# Fitting a helical minibinder to a bacterial tetraphosphatase

This site on the symmetrical bis(5'-nucleosyl)-tetraphosphatase of Geobacillus stearothermophilus posed a mixed chemical problem. Its helices presented leucine, valine and isoleucine side chains among many acidic ones, so a binder had to cover greasy surface while accommodating carboxylates, which are costly to strip of water.

The target sequence: MAAIFHDYAKFRPVEEMKQIILAHNMPNDLLAYNSELWHAPVGAYLVQTEVGIDDPDVLDAIRYHTSGRAGMTLLEKIIYLADYIEPGRKFPGVEEVRRLAEEDLDHALLQAVKNTIAFLLEKRQLIYPDTIHAYNSLVREVKGEEKQ

The starting minibinder, 86 residues long: MSDEFAILRALIKFMALGRGGDSDRDRIQEEKEGVKELAEEFRDPAVISAIAALMFTKFLREAEDEEELEEAKEVLKEILEFIEER

Backbone model:
Amino acid sequence: MAAIFHDYAKFRPVEEMKQIILAHNMPNDLLAYNSELWHAPVGAYLVQTEVGIDDPDVLDAIRYHTSGRAGMTLLEKIIYLADYIEPGRKFPGVEEVRRLAEEDLDHALLQAVKNTIAFLLEKRQLIYPDTIHAYNSLVREVKGEEKQ
Amino acid sequence: MSDEFAILRALIKFMALGRGGDSDRDRIQEEKEGVKELAEEFRDPAVISAIAALMFTKFLREAEDEEELEEAKEVLKEILEFIEER
Repeated sequence: MAAIFHDYAKFRPVEEMKQIILAHNMPNDLLAYNSELWHAPVGAYLVQTEVGIDDPDVLDAIRYHTSGRAGMTLLEKIIYLADYIEPGRKFPGVEEVRRLAEEDLDHALLQAVKNTIAFLLEKRQLIYPDTIHAYNSLVREVKGEEKQ
Repeated sequence: MSDEFAILRALIKFMALGRGGDSDRDRIQEEKEGVKELAEEFRDPAVISAIAALMFTKFLREAEDEEELEEAKEVLKEILEFIEER
């Protein structure tokens, strides 16, 4: 668990990420939300501009891996879910998502996004609009599959 | 040809490994080798690039100075070159 970034997340990258968001015309409303949402779009920006990854499918998978979005591609779903269920995660409900992820990608994702929204509601924290869009999109996808 | 569940299981297994590194630099090198091992198993460049970039965003959150960030960028470039040779 501790071998993969758990103990070091909170301090210096936050200020650097804020400056990148401000300087490079990312959605300014992002700064009004939890800073845990910032590293994904900043990371996508940095890998594109400083490392040279130009594949838009790869960049979008990084950009949206914390918030989600409506109409996620398969790559985006895989990366979102891998980050959500990684072994260091200990929050309530994660074990159900891990179990679902073995057999049903879309139901696992829906449960993960639902758990996130429920947590934010319980804590009266802001919910980034893309996360709501991800939830609605996944609900529609799952309901379409059930009627087949 | 990628099997979505095989890719996800490999990622989870990789992320479950306790690397035991005592410094951020040791962890960066161990993660590089892990991504190269995944690249031997999976031939989809987009999947491997996304995994490597995901690991970079985690180092971005953990970097304590510019030298650590630059090392992570160089590691990602090495991984991308490795992927491109295939």

All structures and changes in binding described here were computed, and none was measured. In the starting model, binder helix 1 lay along target L74, L81, A82 and I85, helix 3 crossed target V47, I62 and I79, and helix 4 covered target V51 and I53. Each candidate was made from the best design so far, the parent, and compared with it.

## The contact faces of helices 1 and 3

The first candidate combined L to F at position 8 with A to T at position 53, and it was a poorer predicted binder. Binder L8 had rested on target L81 and A82, and binder A53 on target V47 and I62. Both mutations added bulk, but the candidate could not be placed reliably on the target, so crowding remained a guess.

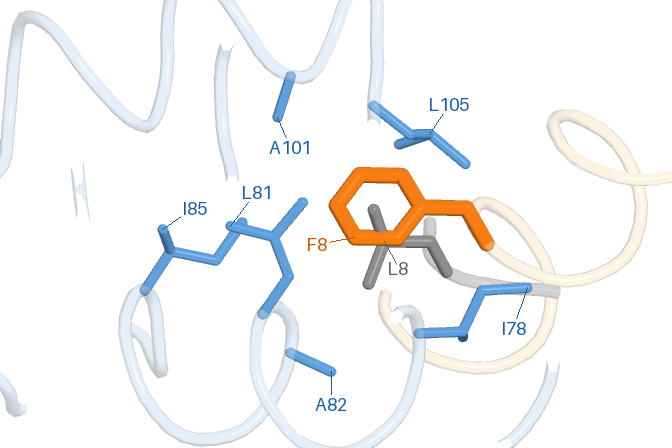
L to F at position 8 near target L81, A82 and I85, with the old side chain gray, the new one orange and target residues blue. Only one of the repeated predictions is pictured each time, with dashes for its possible hydrogen bonds; only those that persist from model to model count as bonds in the text.

With L to R at position 60, in helix 3, computed binding went up. Like the leucine, the arginine lay against target L46, but it also formed salt bridges with target E16 and E50, and binder R61 gained a hydrogen bond to target H39. Its aliphatic stem probably preserved the packing while its charged tip reached the acids. This became the parent.

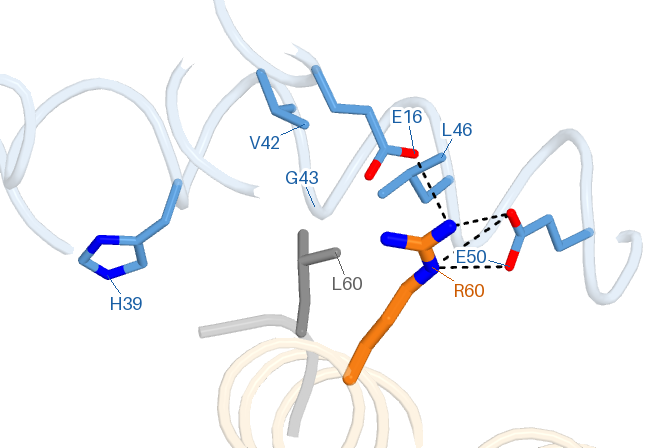
L to R at position 60, with target E16, L46 and E50.

Next came V to T at position 47 and L to Y at position 54, a pair predicted to be advantageous. Binder residue 47 touched target L75 either way. Binder L54 had contacted target I62 and H65, whereas the tyrosine lay against target H65, I79 and D83 and hydrogen-bonded to that aspartate. Binder K58 lost its salt bridge to target D83, and binder R61 its new hydrogen bond. A ring with a polar tip plausibly suited this mixed patch, although neither mutation was tested alone. Both were kept.

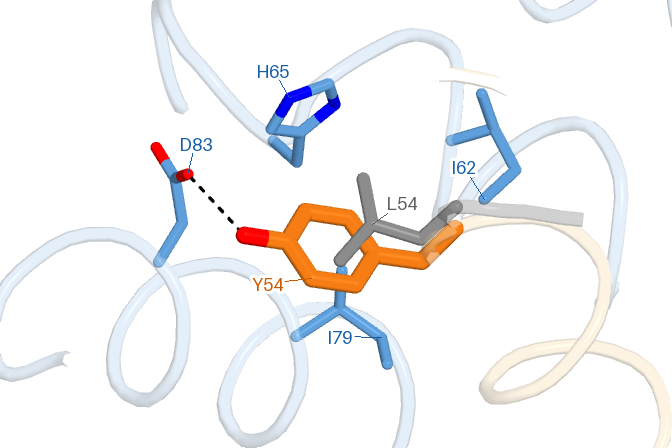
L to Y at position 54, among target I62, H65, I79 and D83.

## Helix 1 and the target's acidic edge

Changing F to L at position 5 gave a better predicted binder, which was carried forward. The phenylalanine had spread across target E102 to L105, while the leucine touched only target E103 and L105. Binder R9 gained a salt bridge to target E102, though binder M15 left target A82. The smaller side chain may have let the helix settle more comfortably against this acidic stretch.

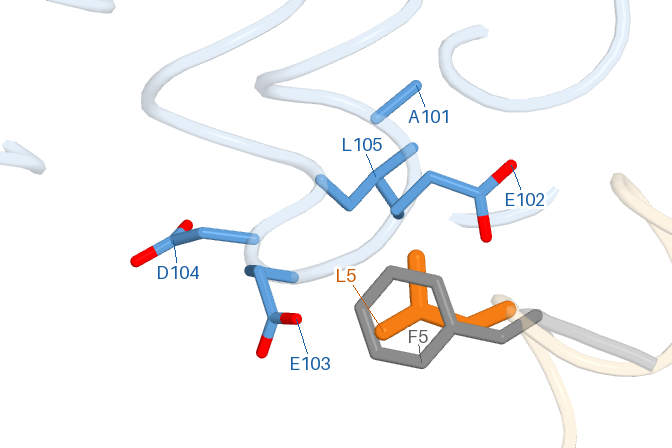
F to L at position 5, beside target A101 through L105.

L to F at position 5, together with L to T at position 11, left computed binding about level, and the parent stayed. The restored ring only grazed target L105, and the salt bridge from binder R9 disappeared. Binder T11 kept the leucine's contact with target A82 and added target I78, while binder M15 returned to target A82. Gains and losses may have cancelled.

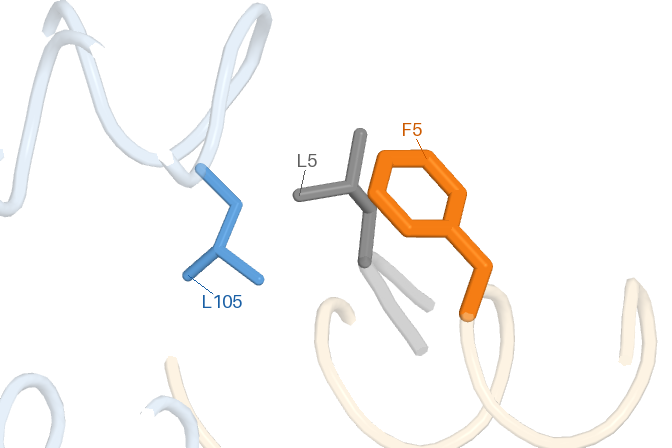
L to F at position 5 near target L105, with the old binder laid onto the new pose.

When L to F at position 5 was paired with Y to S at position 54, the candidate came out far behind in the prediction. Binder F5 found no stable partner, and binder S54 merely brushed target I62 and I79, without the tyrosine's packing or its hydrogen bond to target D83. Since phenylalanine had been tolerated in the previous pairing, suspicion fell on the serine, though this did not isolate it.

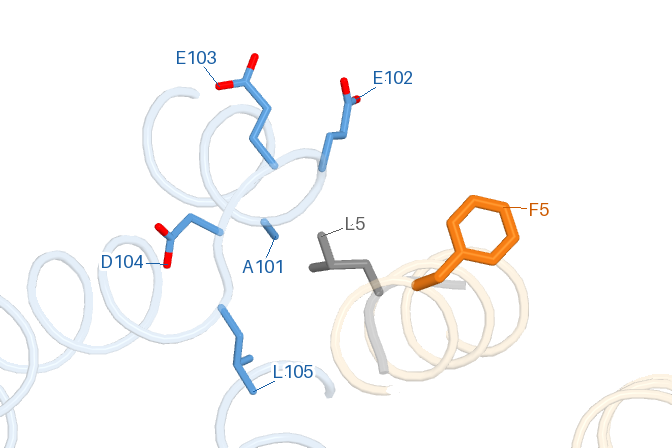
L to F at position 5, with target A101 through L105.

## The hydrophobic middle of the interface

The combination of I to T at position 12 and F to M at position 56 was predicted to be severely damaging. Binder I12, in helix 1, had spanned target A82, I85 and P87, and threonine retained only I85. In helix 3, binder F56 had covered target V47 and V51, and methionine held only V47. Thinner hydrophobic cover was the likely cause, with each mutation's share unknown.

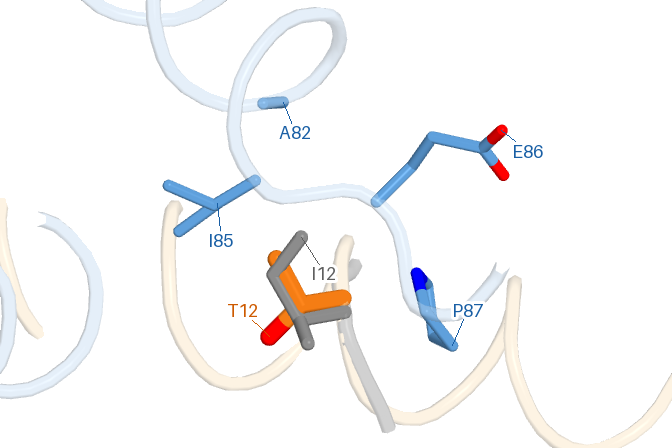
I to T at position 12, with target A82, I85, E86 and P87.

For A to L at position 50, computed binding went down. The alanine had sat against target V58, L75 and I79. Leucine exchanged the last of these for target A61 and I62, but its helix 3 neighbours, binder T47 and S49, lost their hold on target L75 and V58. The extra bulk seemed to prop that part of the helix away from the surface.

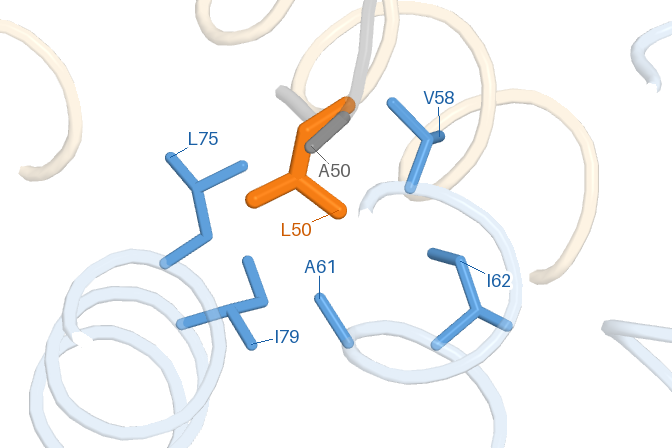
A to L at position 50, among target V58, A61, I62, L75 and I79.

A candidate with I to R at position 51 and L to M at position 76 was a far poorer predicted binder. Binder I51 had just reached target I79, and binder L76, in helix 4, had leaned on target V51. A charge near hydrophobic surface could have been costly, but no dependable model of the complex emerged to explain the result.

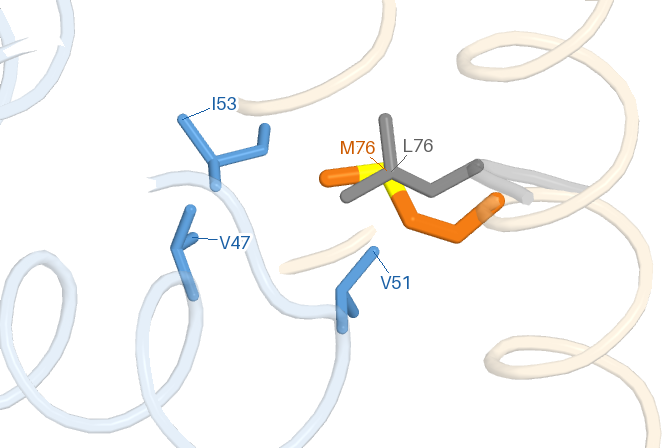
L to M at position 76 near target V47, V51 and I53, with the candidate laid onto the parent's pose.

## The polar rim and its neighbours

E to I at position 4 with R to Y at position 60 was predicted to be tolerated, with no real gain, and was not kept. Binder E4 had touched target L74, I78 and L105, and isoleucine retained only I78. Binder Y60 gave up the arginine's salt bridges but stayed on target L46, reached target Y8 and hydrogen-bonded to target R12. One set of polar interactions may have substituted for another.

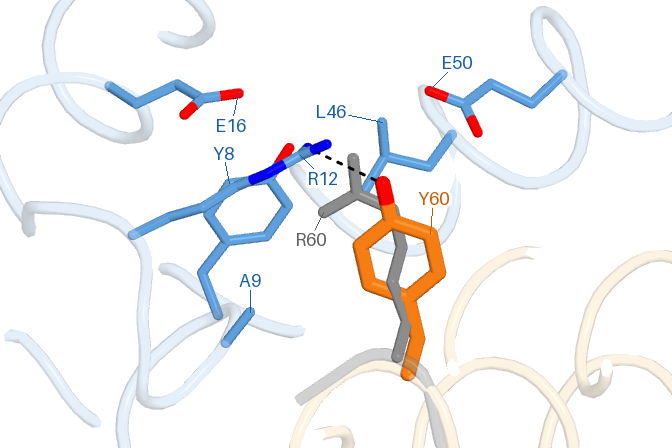
R to Y at position 60, with target Y8, R12, E16, L46 and E50.

The mutation D to E at position 22 made essentially no difference to the prediction, so the parent stood. Neither acid made a lasting target contact from this binder loop, which probably left the extra methylene little to do.

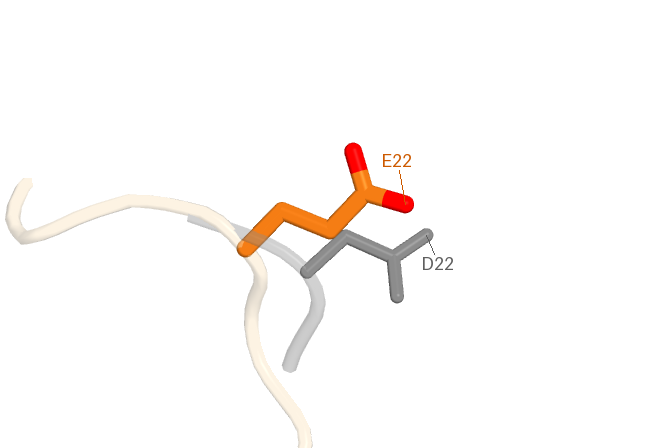
D to E at position 22, with no target residue close enough to be drawn.

After R to K at position 19 and F to N at position 56, computed binding went down sharply. Binder K19 preserved the salt bridge to target E86, though not the contact with target G88. The asparagine kept target V47 but lost target V51, and binder A53, T57 and R60 each lost an interaction too. Both candidates that replaced binder F56 had now fared very badly, suggesting that its ring seated helix 3, although each carried a second mutation.

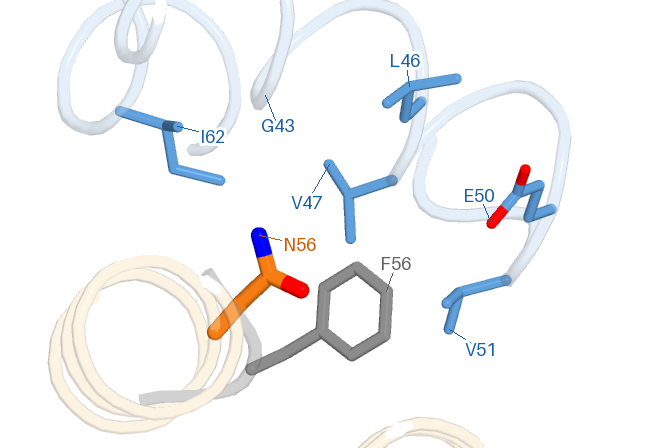
F to N at position 56, with target G43, L46, V47 and V51.

## Around target V58 and L75

A to T at position 46 and L to I at position 69 came out ahead in the prediction, and both entered the parent. Binder residue 46 still only skimmed target D55, V58 and L75, now with target D57 as well. Binder I69, in helix 4, came within faint reach of target E50, where leucine had made no steady contact, and binder S49 slipped off target V58. These marginal contacts did not explain the gain.

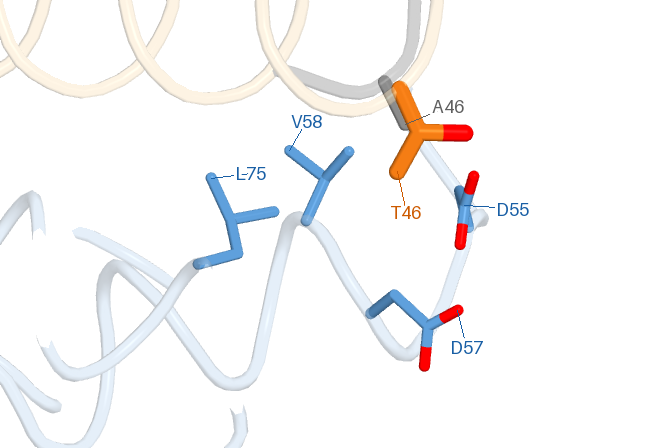
A to T at position 46, near target D55, D57, V58 and L75.

E to P at position 4 with A to G at position 50 produced a better predicted binder, and both were retained. Binder P4 kept target L74 and I78 but let go of target L105, while binder M1 newly settled on target L74, L75 and I78. Binder A50 had packed against target V58 and L75, which glycine touched only lightly. Proline often fits a helix's first turn, and glycine may have allowed a closer approach, but their contributions could not be separated.

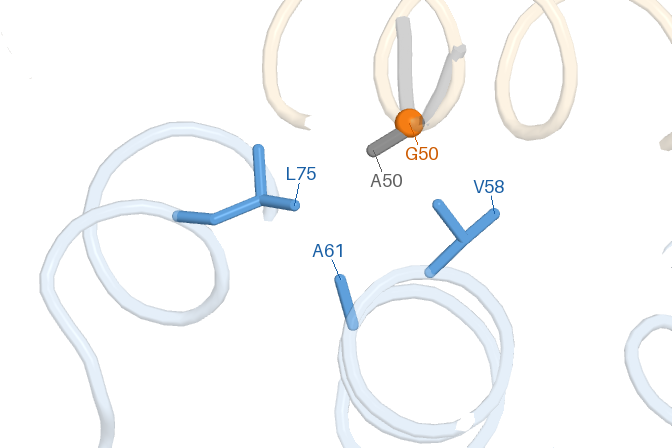
A to G at position 50, with target V58, A61 and L75.

## Helix 1 along target L81 to P87

On its own, L to W at position 8 was predicted to be damaging. Tryptophan kept target L81, traded target A82 for A101 and L105, and hydrogen-bonded to the backbone of target A101. Meanwhile, binder M1 lost its whole hydrophobic patch. The large ring may have displaced the start of helix 1, a reading compatible with the earlier setback involving phenylalanine here.

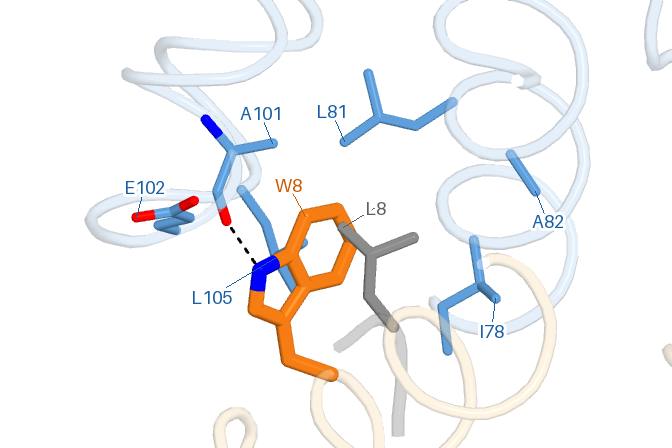
L to W at position 8, with target L81, A82, A101 and L105.

M to R at position 15 came out about even in the prediction and was not adopted. Methionine had lain on target E86 and P87, and arginine kept the proline contact while forming a salt bridge to the glutamate. Binder Y54 also gained a hydrogen bond to target E86, but binder K58 switched from that acid to target D83 and came near the like charge of target R89. The pairings appeared to have been reshuffled without net benefit.

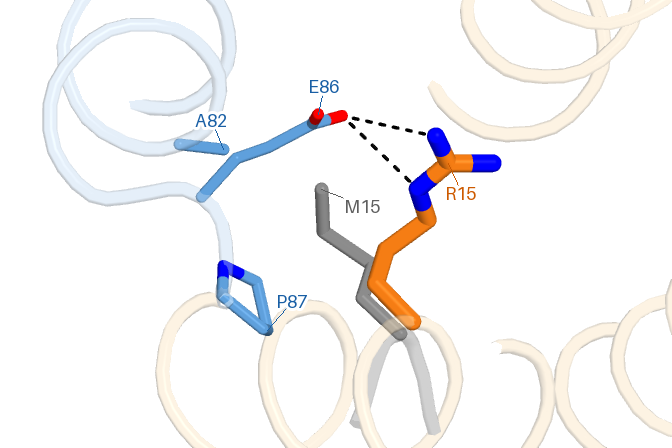
M to R at position 15, with target A82, E86 and P87.

## The interface as a whole

The best design, a far better predicted binder than the start, carried P4, L5, T46, T47, G50, Y54, R60 and I69.

Its sequence: MSDPLAILRALIKFMALGRGGDSDRDRIQEEKEGVKELAEEFRDPTTISGIAAYMFTKFRREAEDEEEIEEAKEVLKEILEFIEER

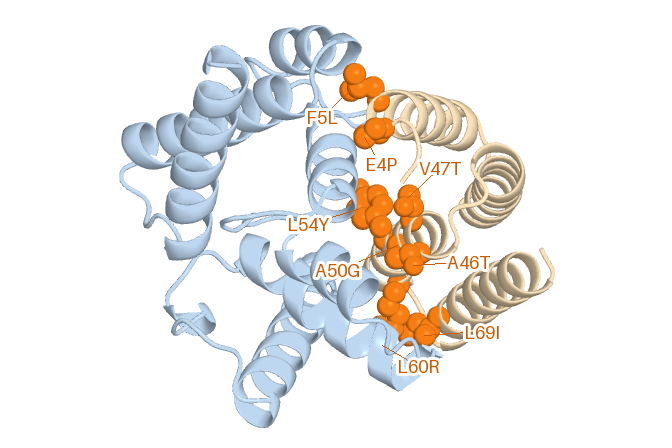
The whole final complex, with the target pale blue, the binder pale orange and side chains that differ from the start as orange spheres.

The predictions favored a hydrophobic face with carefully matched sizes. On binder helix 1, that meant leucine at position 5 beside target L105, leucine at 8 on target L81 and A82, and probably isoleucine at 12 over target I85 and P87. On helix 3, it meant a small residue at 50 and, judging from paired mutations, phenylalanine at 56 over target V47 and V51 and tyrosine at 54 reaching target D83. Binder L76 and L80 completed the cover around target V51 and I53.

At the rim, the predictions preferred arginine to leucine at binder position 60, where it could both pack and pair with an acid, although a new salt bridge from position 15 brought no net gain. They argued against aromatic bulk at binder position 8 and leucine at 50 and, less directly, against smaller or more polar replacements at 12, 54 and 56.